The starting design is an antibody Fv modelled against the protein-tyrosine-phosphatase MKP1 of Arabidopsis thaliana. Every structure and binding outcome here is computed rather than measured.

Target sequence: ECSKVADHIYVGGDAVAKDKSILKNNGITHILNCVGFICPEYFKSDFCYRSLWLQDSPSEDITSILYDVFDYFEDVREQSGRIFVHCCQGVSRSTSLVIAYLMWREGQSFDDAFQYVKSARGIADPNMGFACQLLQCQKRVHA

Starting design: VH: EVQLVESGGGLVQPGRSLRLSCTASGFTFSRAWMDWVRQAPGKGLEWVAEIRSSKDSYATYYAESVKGRFTISRDDSKSIVYLQMNSLRTEDTALYYCARLFYNEWYMDVWGKGTTVTVSS VL: DIQMTQSPSSVSASVGDRVTITCRASQSISNYLNWYQQKPGKAPKLLIYYASNLQSGVPSRFSGSGSGTDFTLTISSLQPEDFASYFCQQGYSTPLTFGGGTKVEME

Folding the sequences together gives this model.
């Protein structure tokens, strides 16, 4: 389903991404599509889209894009918008980006941010590579 | 303060072309989404076209009734929105408004006074 | 396309009257309903956005309510400057569509 994981951030899978009524009922204004090579922009004229091309693989480097993602989340927050972040299932890729954001924005440890997101979305489960990358960058995003 | 001023309307024959301009002032034009809305004599309002900001790659969208005939564009350096209207028909006769769209709730908070387009033989 | 049906098409009222205008969408539009005022020879002016939020500078006698398919604009005590046409507009789905309008005129 569509999970609210922060004041302006919602997470889900492709099933939510293609359901305009769920998106509109949650006040979604922006959509971050983590899987642009698989999922199209279903409602181009009705939302602001940005697409990323992330594979759900331990070898996929997510740390190189984190500050661009943070800037985007902040832009949406400053505009009083609501952003829906999705991948295929809303388990690994999308949740990893939100966990990273909470680490940066709130100063939370990886473990605390993960538990916060998991409490809002029980199926959240970053792959081992993403988890390792976020643990390794924790000291950098807290600096 | 915030203003939109349309120009370029006039009387034209069917099948001809006309280009409308909308000059904006008093706000950050380059970040704004801009729409055209028209009102035929004695009729209601009809959304015509929209152009988004550079952050959205200047994406454009059109009402089905004008798709393929009208082209919306913008020049951020001059703070101007254009509506190029080709293959004009009598049913395109209307007062054309330029408006700023606020995309969070999809409302138009600033409107120009409009420019009249009359398409007749 | 989402059709917006306004009623009544016109209403005759006196200063001080309570005026209610309704707008019905052909499908649920959540709270994405906006209201505009248009005086003769003038551009539309935004009154209410997102069903119930009063635009800055609009008198508090104007209010909006409703969600889903049925929406209402209320003028609690009509003033002379309120004689105008009123339009609703849905912001749920492109193309954006407007109601046919309601003319509020002096009795």
């Amino acid at each position: 389903e569509c999970s609210k994981v922060a004041d302006h951030i919602y997470v889900g899978g492709d099933a939510v991404a293609k359901d305009k009524s769920i998106l509109k009922n949650n006040g979604i204004t922006h959509i971050l599509n983590c899987v642009g090579f698989i999922c199209p922009e279903y409602f181009k004229s009705d939302f602001c889209y940005r697409s990323l091309w992330l594979q759900d693989s331990p070898s996929e480097d997510i740390t190189s894009i984190l500050y661009d993602v943070f800037d985007y989340f902040e832009d949406v927050r400053e505009q009083s918008g609501r952003i829906f972040v999705h991948c295929c299932q809303g388990v690994s890729r999308s949740t990893s980006l939100v966990i990273a954001y909470l680490m940066w924005r709130e100063g939370q440890s990886f473990d605390d941010a993960f538990q916060y997101v998991k409490s809002a979305r029980g199926i959240a489960d970053p792959n081992m590579g993403f988890a390792c990358q976020l643990l390794q960058c924790q000291k950098r995003v807290h600096a | 303060e915030v203003q939109l001023v349309e120009s370029g309307g006039g009387l034209v024959q069917p099948g001809r072309s006309l280009r409308l301009s909308c000059t904006a002032s008093g706000f950050t034009f380059s970040r704004a989404w801009m729409d055209w809305v028209r009102q035929a004599p004695g009729k209601g309002l009809e959304w015509v076209a929209e152009i988004r900001s550079s952050k959205d790659s200047y994406a454009t969208y059109y009402a089905e009734s004008v798709k393929g005939r009208f082209t919306i564009s913008r020049d951020d350096s001059k703070s101007i929105v254009y509506l190029q209207m080709n293959s004009l028909r009598t049913e395109d006769t209307a007062l054309y408004y330029c408006a700023r769209l606020f995309y969070n709730e999809w409302y138009m908070d600033v409107w120009g006074k409009g420019t009249t387009v009359t398409v007749s033989s | 396309d989402i059709q917006m049906t306004q009623s009544p098409s016109s209403v005759s009222a006196s200063v001080g009257d309570r005026v209610t205008i309704t707008c019905r969408a052909s499908q649920s539009i959540s709270n994405y309903l906006n209201w505009y005022q248009q005086k003769p020879g003038k551009a539309p002016k935004l009154l209410i956005y997102y069903a119930s939020n009063l635009q800055s500078g609009v008198p508090s006698r104007f209010s909006g309510s409703g969600s889903g398919t049925d929406f209402t604009l209320t003028i609690s005590s009509l003033q002379p400057e309120d004689f105008a046409s009123y339009f609703c507009q849905q912001g749920y789905s492109t193309p954006l569509t407007f109601g046919g309008g309601t003319k509020v005129e002096m009795e």

Numbering runs sequentially along each chain, not by an antibody scheme. H: and L: mark the binder's heavy and light chains, and target residues have no prefix.

At the start, H:W33 rests on C48, H:W106 on D46, and H:Y61 on K44 and S45. H:R52 hydrogen-bonds to the backbone of that stretch. H:K55 forms a salt bridge with D75, while H:Y103 and H:N104 engage Q79 and its surroundings. L:Y32 and L:Y92 lie against helical K24, L:S93 hydrogen-bonds to K20, and L:T94 to S45 and D46. Each trial alters the parent, the best design so far.

With H:Y103->L and L:Y92->D, is predicted binding at least as good as the parent's?

No, it falls far short. In the parent, H:Y103 covers H30 and hydrogen-bonds to Q79, and L:Y92 lies along K20 and K24. Leucine cannot supply that bond, and aspartate, though complementary to lysine in charge, offers little packing surface. Either loss could matter, but the variant cannot be placed reliably.

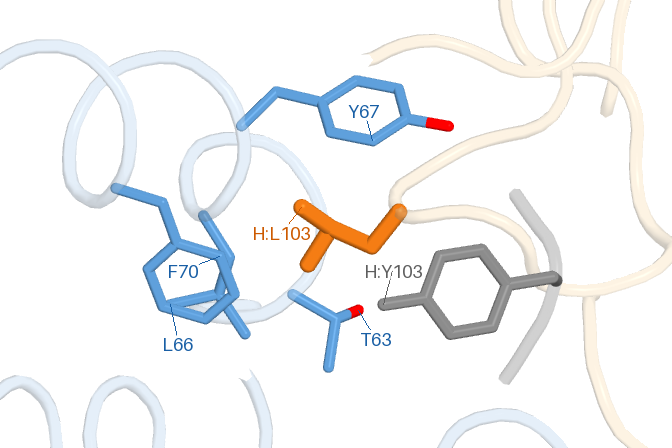
H:Y103->L is shown near T63, L66, Y67 and F70, the old binder overlaid on the new pose, with the old side chain gray, the new orange and target residues blue. The close-ups each come from a single predicted structure, whose polar contacts are dashed; the text follows the consensus of the predictions, so the two can differ.

Gain, loss or no change from H:F102->Y, L:I29->V and L:N31->S?

Essentially no change is predicted, so the parent stays. None of these positions holds a steady target contact beforehand. Afterward, H:Y102, with its added hydroxyl, only grazes Q79.

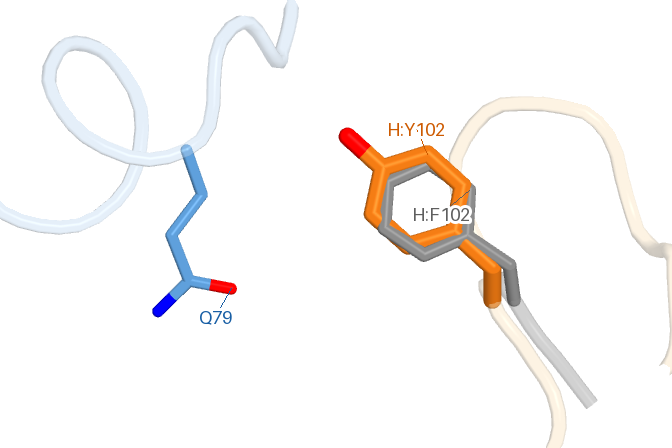
H:F102->Y is shown with target Q79.

Weaker or stronger: the binder with L:I29->V, L:S30->N and L:N31->S?

Neither, by prediction, and the parent stays. L:S30 brushes N25, and the longer asparagine also reaches S21 and K24, but only faintly. The flanking substitutions make no lasting contact.

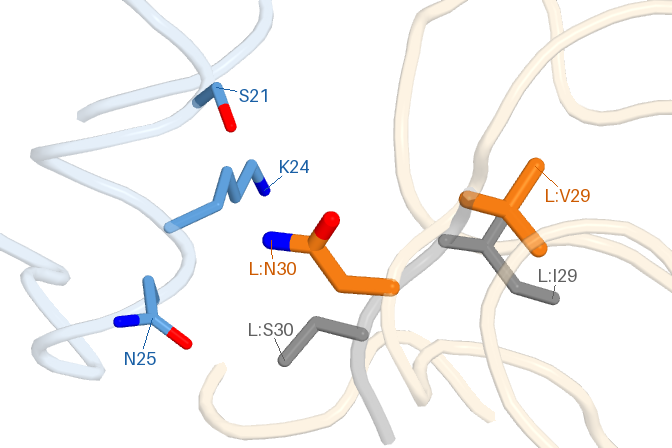
L:S30->N and L:I29->V are shown with target S21, K24 and N25.

Are H:A32->S, H:S53->N, L:I29->V and L:N31->S together affinity-enhancing, affinity-reducing or neutral?

Affinity-enhancing, as modelled, and all four are carried forward. None steadily touches MKP1 before or after, so contacts do not explain the gain. The light-chain pair also appears in two neutral trials, which points to the heavy-chain pair without isolating it.

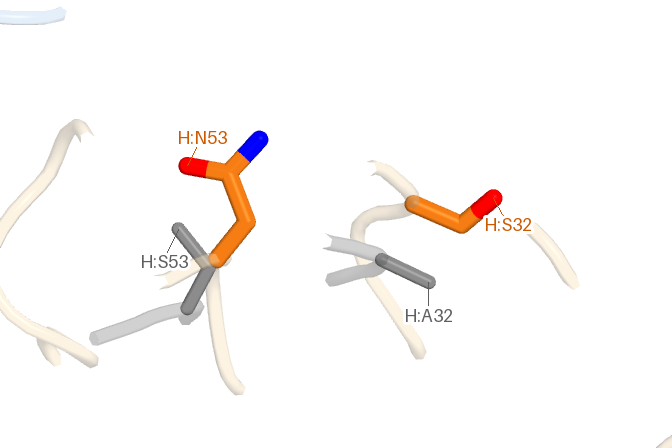
H:S53->N and H:A32->S are shown, with no target residue close enough to draw.

Does the variant with H:D56->E and L:G91->A at least match the new parent?

No, its predicted binding is far worse, and its placement is uncertain. In the parent, H:D56 sits against C48 and L:G91 skims K24. Both substitutions add bulk, and alanine restricts the backbone more than glycine, but this trial cannot separate their effects.

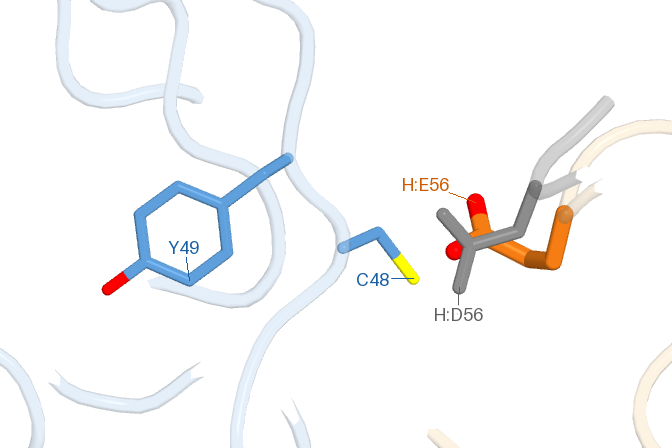
H:D56->E is shown with target C48 and Y49.

Does H:E105->D bring a gain, a loss or no change?

A large predicted loss. The charge is kept and the side chain shortens by one carbon. Neither residue steadily contacts the target, so the cause is unclear. Glutamate may help shape the CDR-H3 loop that presents H:Y103, H:N104 and H:W106.

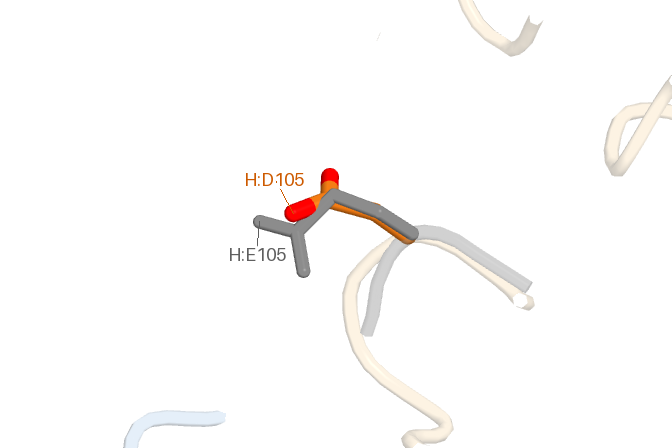
H:E105->D is shown, with no target residue within drawing range.

Is binding weaker or stronger with H:S32->A, H:N53->S and H:D56->E?

It is predicted to be weaker. The two reverted positions remain out of contact, and glutamate meets C48 as aspartate does. Elsewhere, L:Y92 gains a hydrogen bond to the S21 backbone, but H:R52 loses its bond to the F47 backbone and H:Y61 lets go of K44. The reversions may therefore act indirectly, through loop positioning.

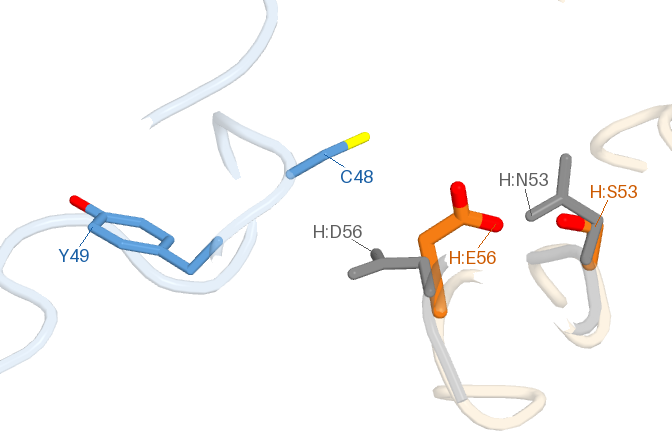
H:D56->E and H:N53->S are shown with target C48 and Y49.

Do H:R31->G and H:N104->H enhance affinity, reduce it or leave it alone?

Computed affinity is about the same, so the parent stays. Neither H:R31 nor H:G31 holds the target. Histidine keeps asparagine's contact with T29 and its bonds to the Q79 and S80 backbone, adding packing against S80 and a bond to the G81 backbone. H:N53, H:K55 and H:Y103 also gain contacts with Q79. Extra contacts need not improve a design.

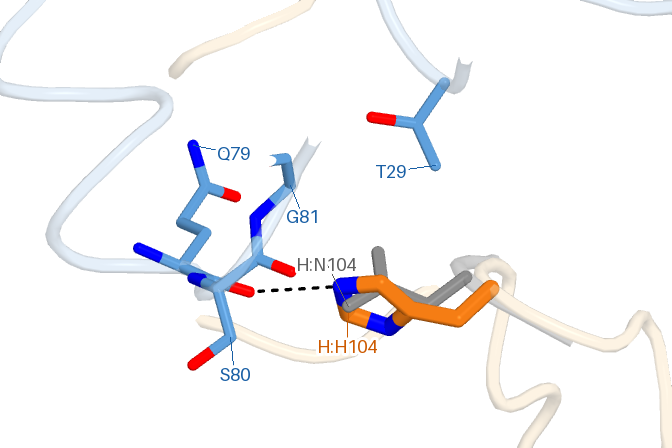
H:N104->H is shown with target T29, Q79, S80 and G81.

Do H:D56->E, H:S57->Y and H:Y61->W clear the bar set by the parent?

Yes, predicted binding surpasses it, and this becomes the parent. H:E56 keeps the C48 contact, and H:Y57 lightly reaches R50 where serine has no steady partner. H:W61, a framework residue, gives up tyrosine's bond to the K44 backbone but still covers K44 and S45. L:T94 shifts its bond from the S45 side chain to the backbone. Tryptophan's broader ring may suit lysine's hydrocarbon stem, though the gain belongs to all three substitutions together.

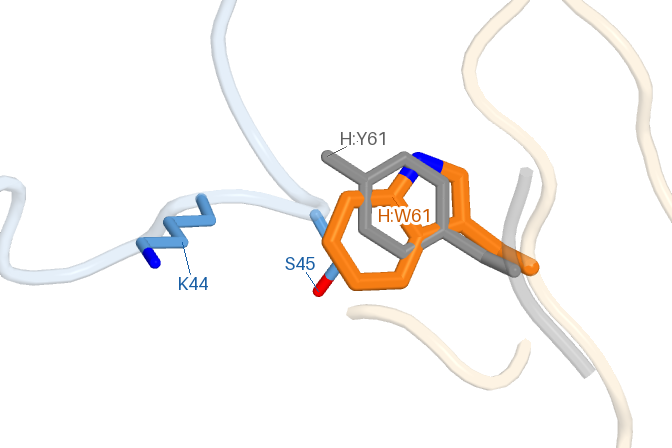
H:Y61->W is shown with target K44 and S45.

Gain, loss or no change from H:R31->Y, H:Y57->S and H:W61->Y?

A large loss in modelled binding. H:Y31, like arginine, finds no steady partner, and H:S57 drops the touch on R50. H:Y61 retains the packing and recovers its K44 backbone bond, while L:T94 returns to the S45 side chain. Reduced aromatic surface at the reverted positions may contribute, but an indirect cost from H:Y31 is also possible.

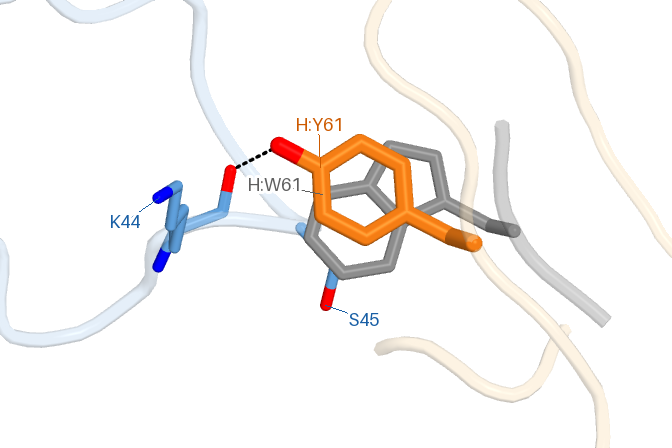
H:W61->Y is shown with target K44 and S45.

Weaker or stronger: the binder with H:R31->G, H:A59->Y and H:N104->H?

Stronger, by prediction, and all three enter the parent. Where alanine has no steady contact, H:Y59 lies against K44 and hydrogen-bonds to it. H:H104 keeps T29 and Q79 but trades its S80 bond for packing, H:G31 stays out of contact, and L:Y92 loses its backbone bond to K24. Since the other two substitutions are neutral together in an earlier parent, H:Y59 is the likeliest contributor: its ring and hydroxyl suit lysine's nonpolar stem and polar tip.

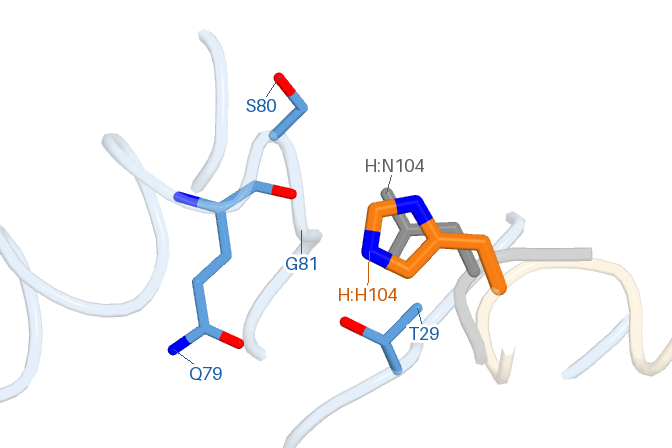
H:N104->H is shown beside target T29, Q79, S80 and G81.

Does the variant with H:S54->K, H:W61->Y and L:Y50->D measure up to this parent?

No, it is predicted to fall slightly short. H:Y61 keeps tryptophan's contact with S45 but loses K44, a plausible cost. The other two positions hold no steady contact in either form.

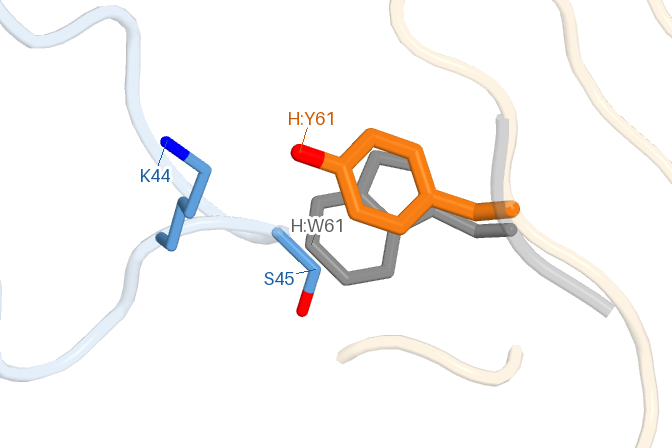
H:W61->Y is shown beside target K44 and S45.

Is there a gain, a loss or no change from H:S54->K, H:W61->Y and L:L96->F?

A predicted loss. H:Y61 still covers K44 and S45 and adds a bond to the K44 backbone, but H:Y59 loses its own bond to K44, and L:T94 switches to the S45 side chain. H:K54 and L:F96, like the residues they replace, stay off the target, though the bulkier phenylalanine might shift neighboring loops.

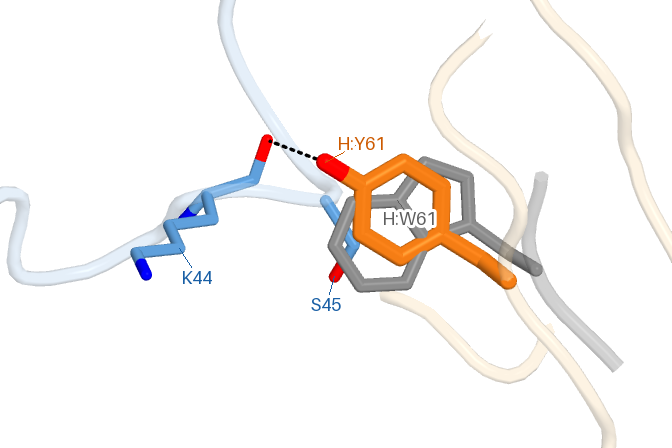
Target K44 and S45 are drawn with H:W61->Y.

Is binding weaker or stronger with H:S54->K, H:Y57->S and H:W61->Y?

Slightly weaker, as computed. H:K54 adds no contact, and H:S57 gives up R50. H:Y61 keeps S45 but exchanges packing against K44 for a bond to its backbone, and L:T94 again moves to the S45 side chain. The same two reversions cost far more alongside H:R31->Y in the previous parent, so their surroundings seem to matter.

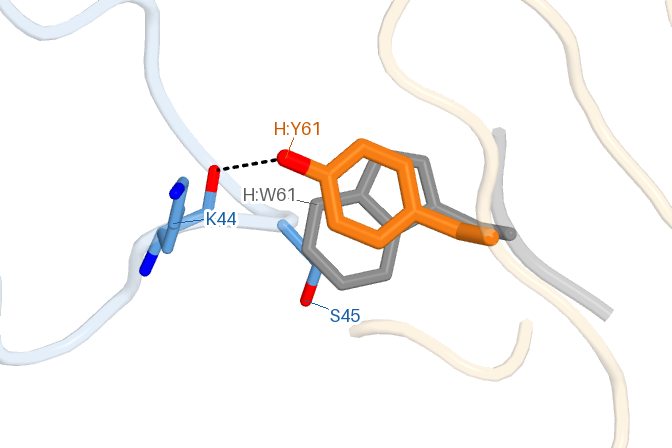
H:W61->Y appears with target K44 and S45.

Are H:S54->K, H:E64->D and L:N53->E affinity-enhancing, affinity-reducing or neutral?

Roughly neutral in the prediction, so the parent stays. None of these positions steadily contacts MKP1 before or after. H:K54 appears tolerated, leaving H:W61->Y as the likelier shared cost in the preceding three trials.

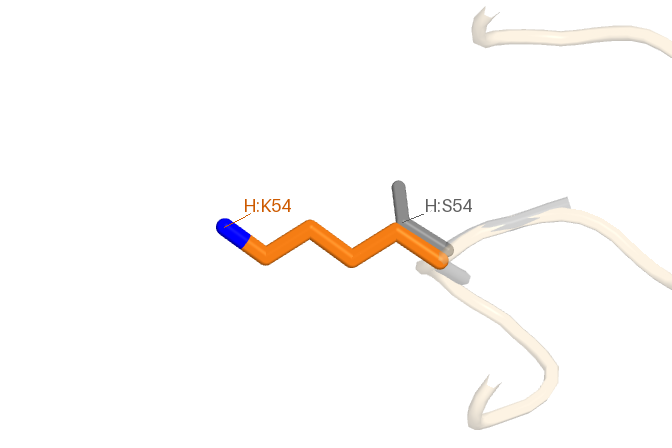
H:S54->K is shown, with no target residue near enough to draw.

Which design comes out best overall?

It is the last parent, predicted to bind far better than the start. It carries H:R31->G, H:A32->S, H:S53->N, H:D56->E, H:S57->Y, H:A59->Y, H:Y61->W, H:N104->H, L:I29->V and L:N31->S.

Final design: VH: EVQLVESGGGLVQPGRSLRLSCTASGFTFSGSWMDWVRQAPGKGLEWVAEIRNSKEYYYTWYAESVKGRFTISRDDSKSIVYLQMNSLRTEDTALYYCARLFYHEWYMDVWGKGTTVTVSS VL: DIQMTQSPSSVSASVGDRVTITCRASQSVSSYLNWYQQKPGKAPKLLIYYASNLQSGVPSRFSGSGSGTDFTLTISSLQPEDFASYFCQQGYSTPLTFGGGTKVEME

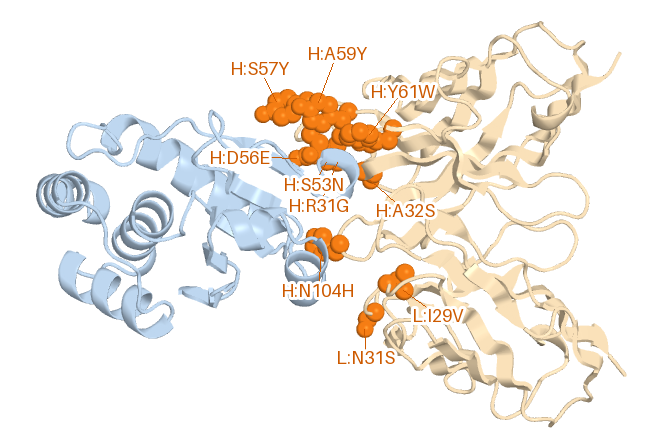
The final complex shows the target in pale blue and the binder in pale orange, with side chains that differ from the start as orange spheres.

What does this target want from a binder?

The predictions favor aromatic cover from K44 to C48: H:Y59 and H:W61 at K44, H:W106 at D46 and H:W33 at C48. Polar partners complete the site, with H:R52 and L:T94 hydrogen-bonding to that stretch and positive H:K55 pairing with D75. Near Q79, the favored designs keep H:Y103 and a hydrogen-bonding neighbor, either H:N104 or H:H104. Along the K20 to N25 helix, they keep the rings of L:Y32 and L:Y92 and the small hydroxyls of L:S30 and L:S93.

The predictions disfavor shortening H:E105, and replacing H:Y103 and L:Y92 together with leucine and aspartate. Combinations that shrink H:W61, enlarge L:G91 or undo H:S32 and H:N53 also fare worse, although none of these changes is tested alone. Even a loop residue that makes no steady contact with MKP1 can matter to predicted binding.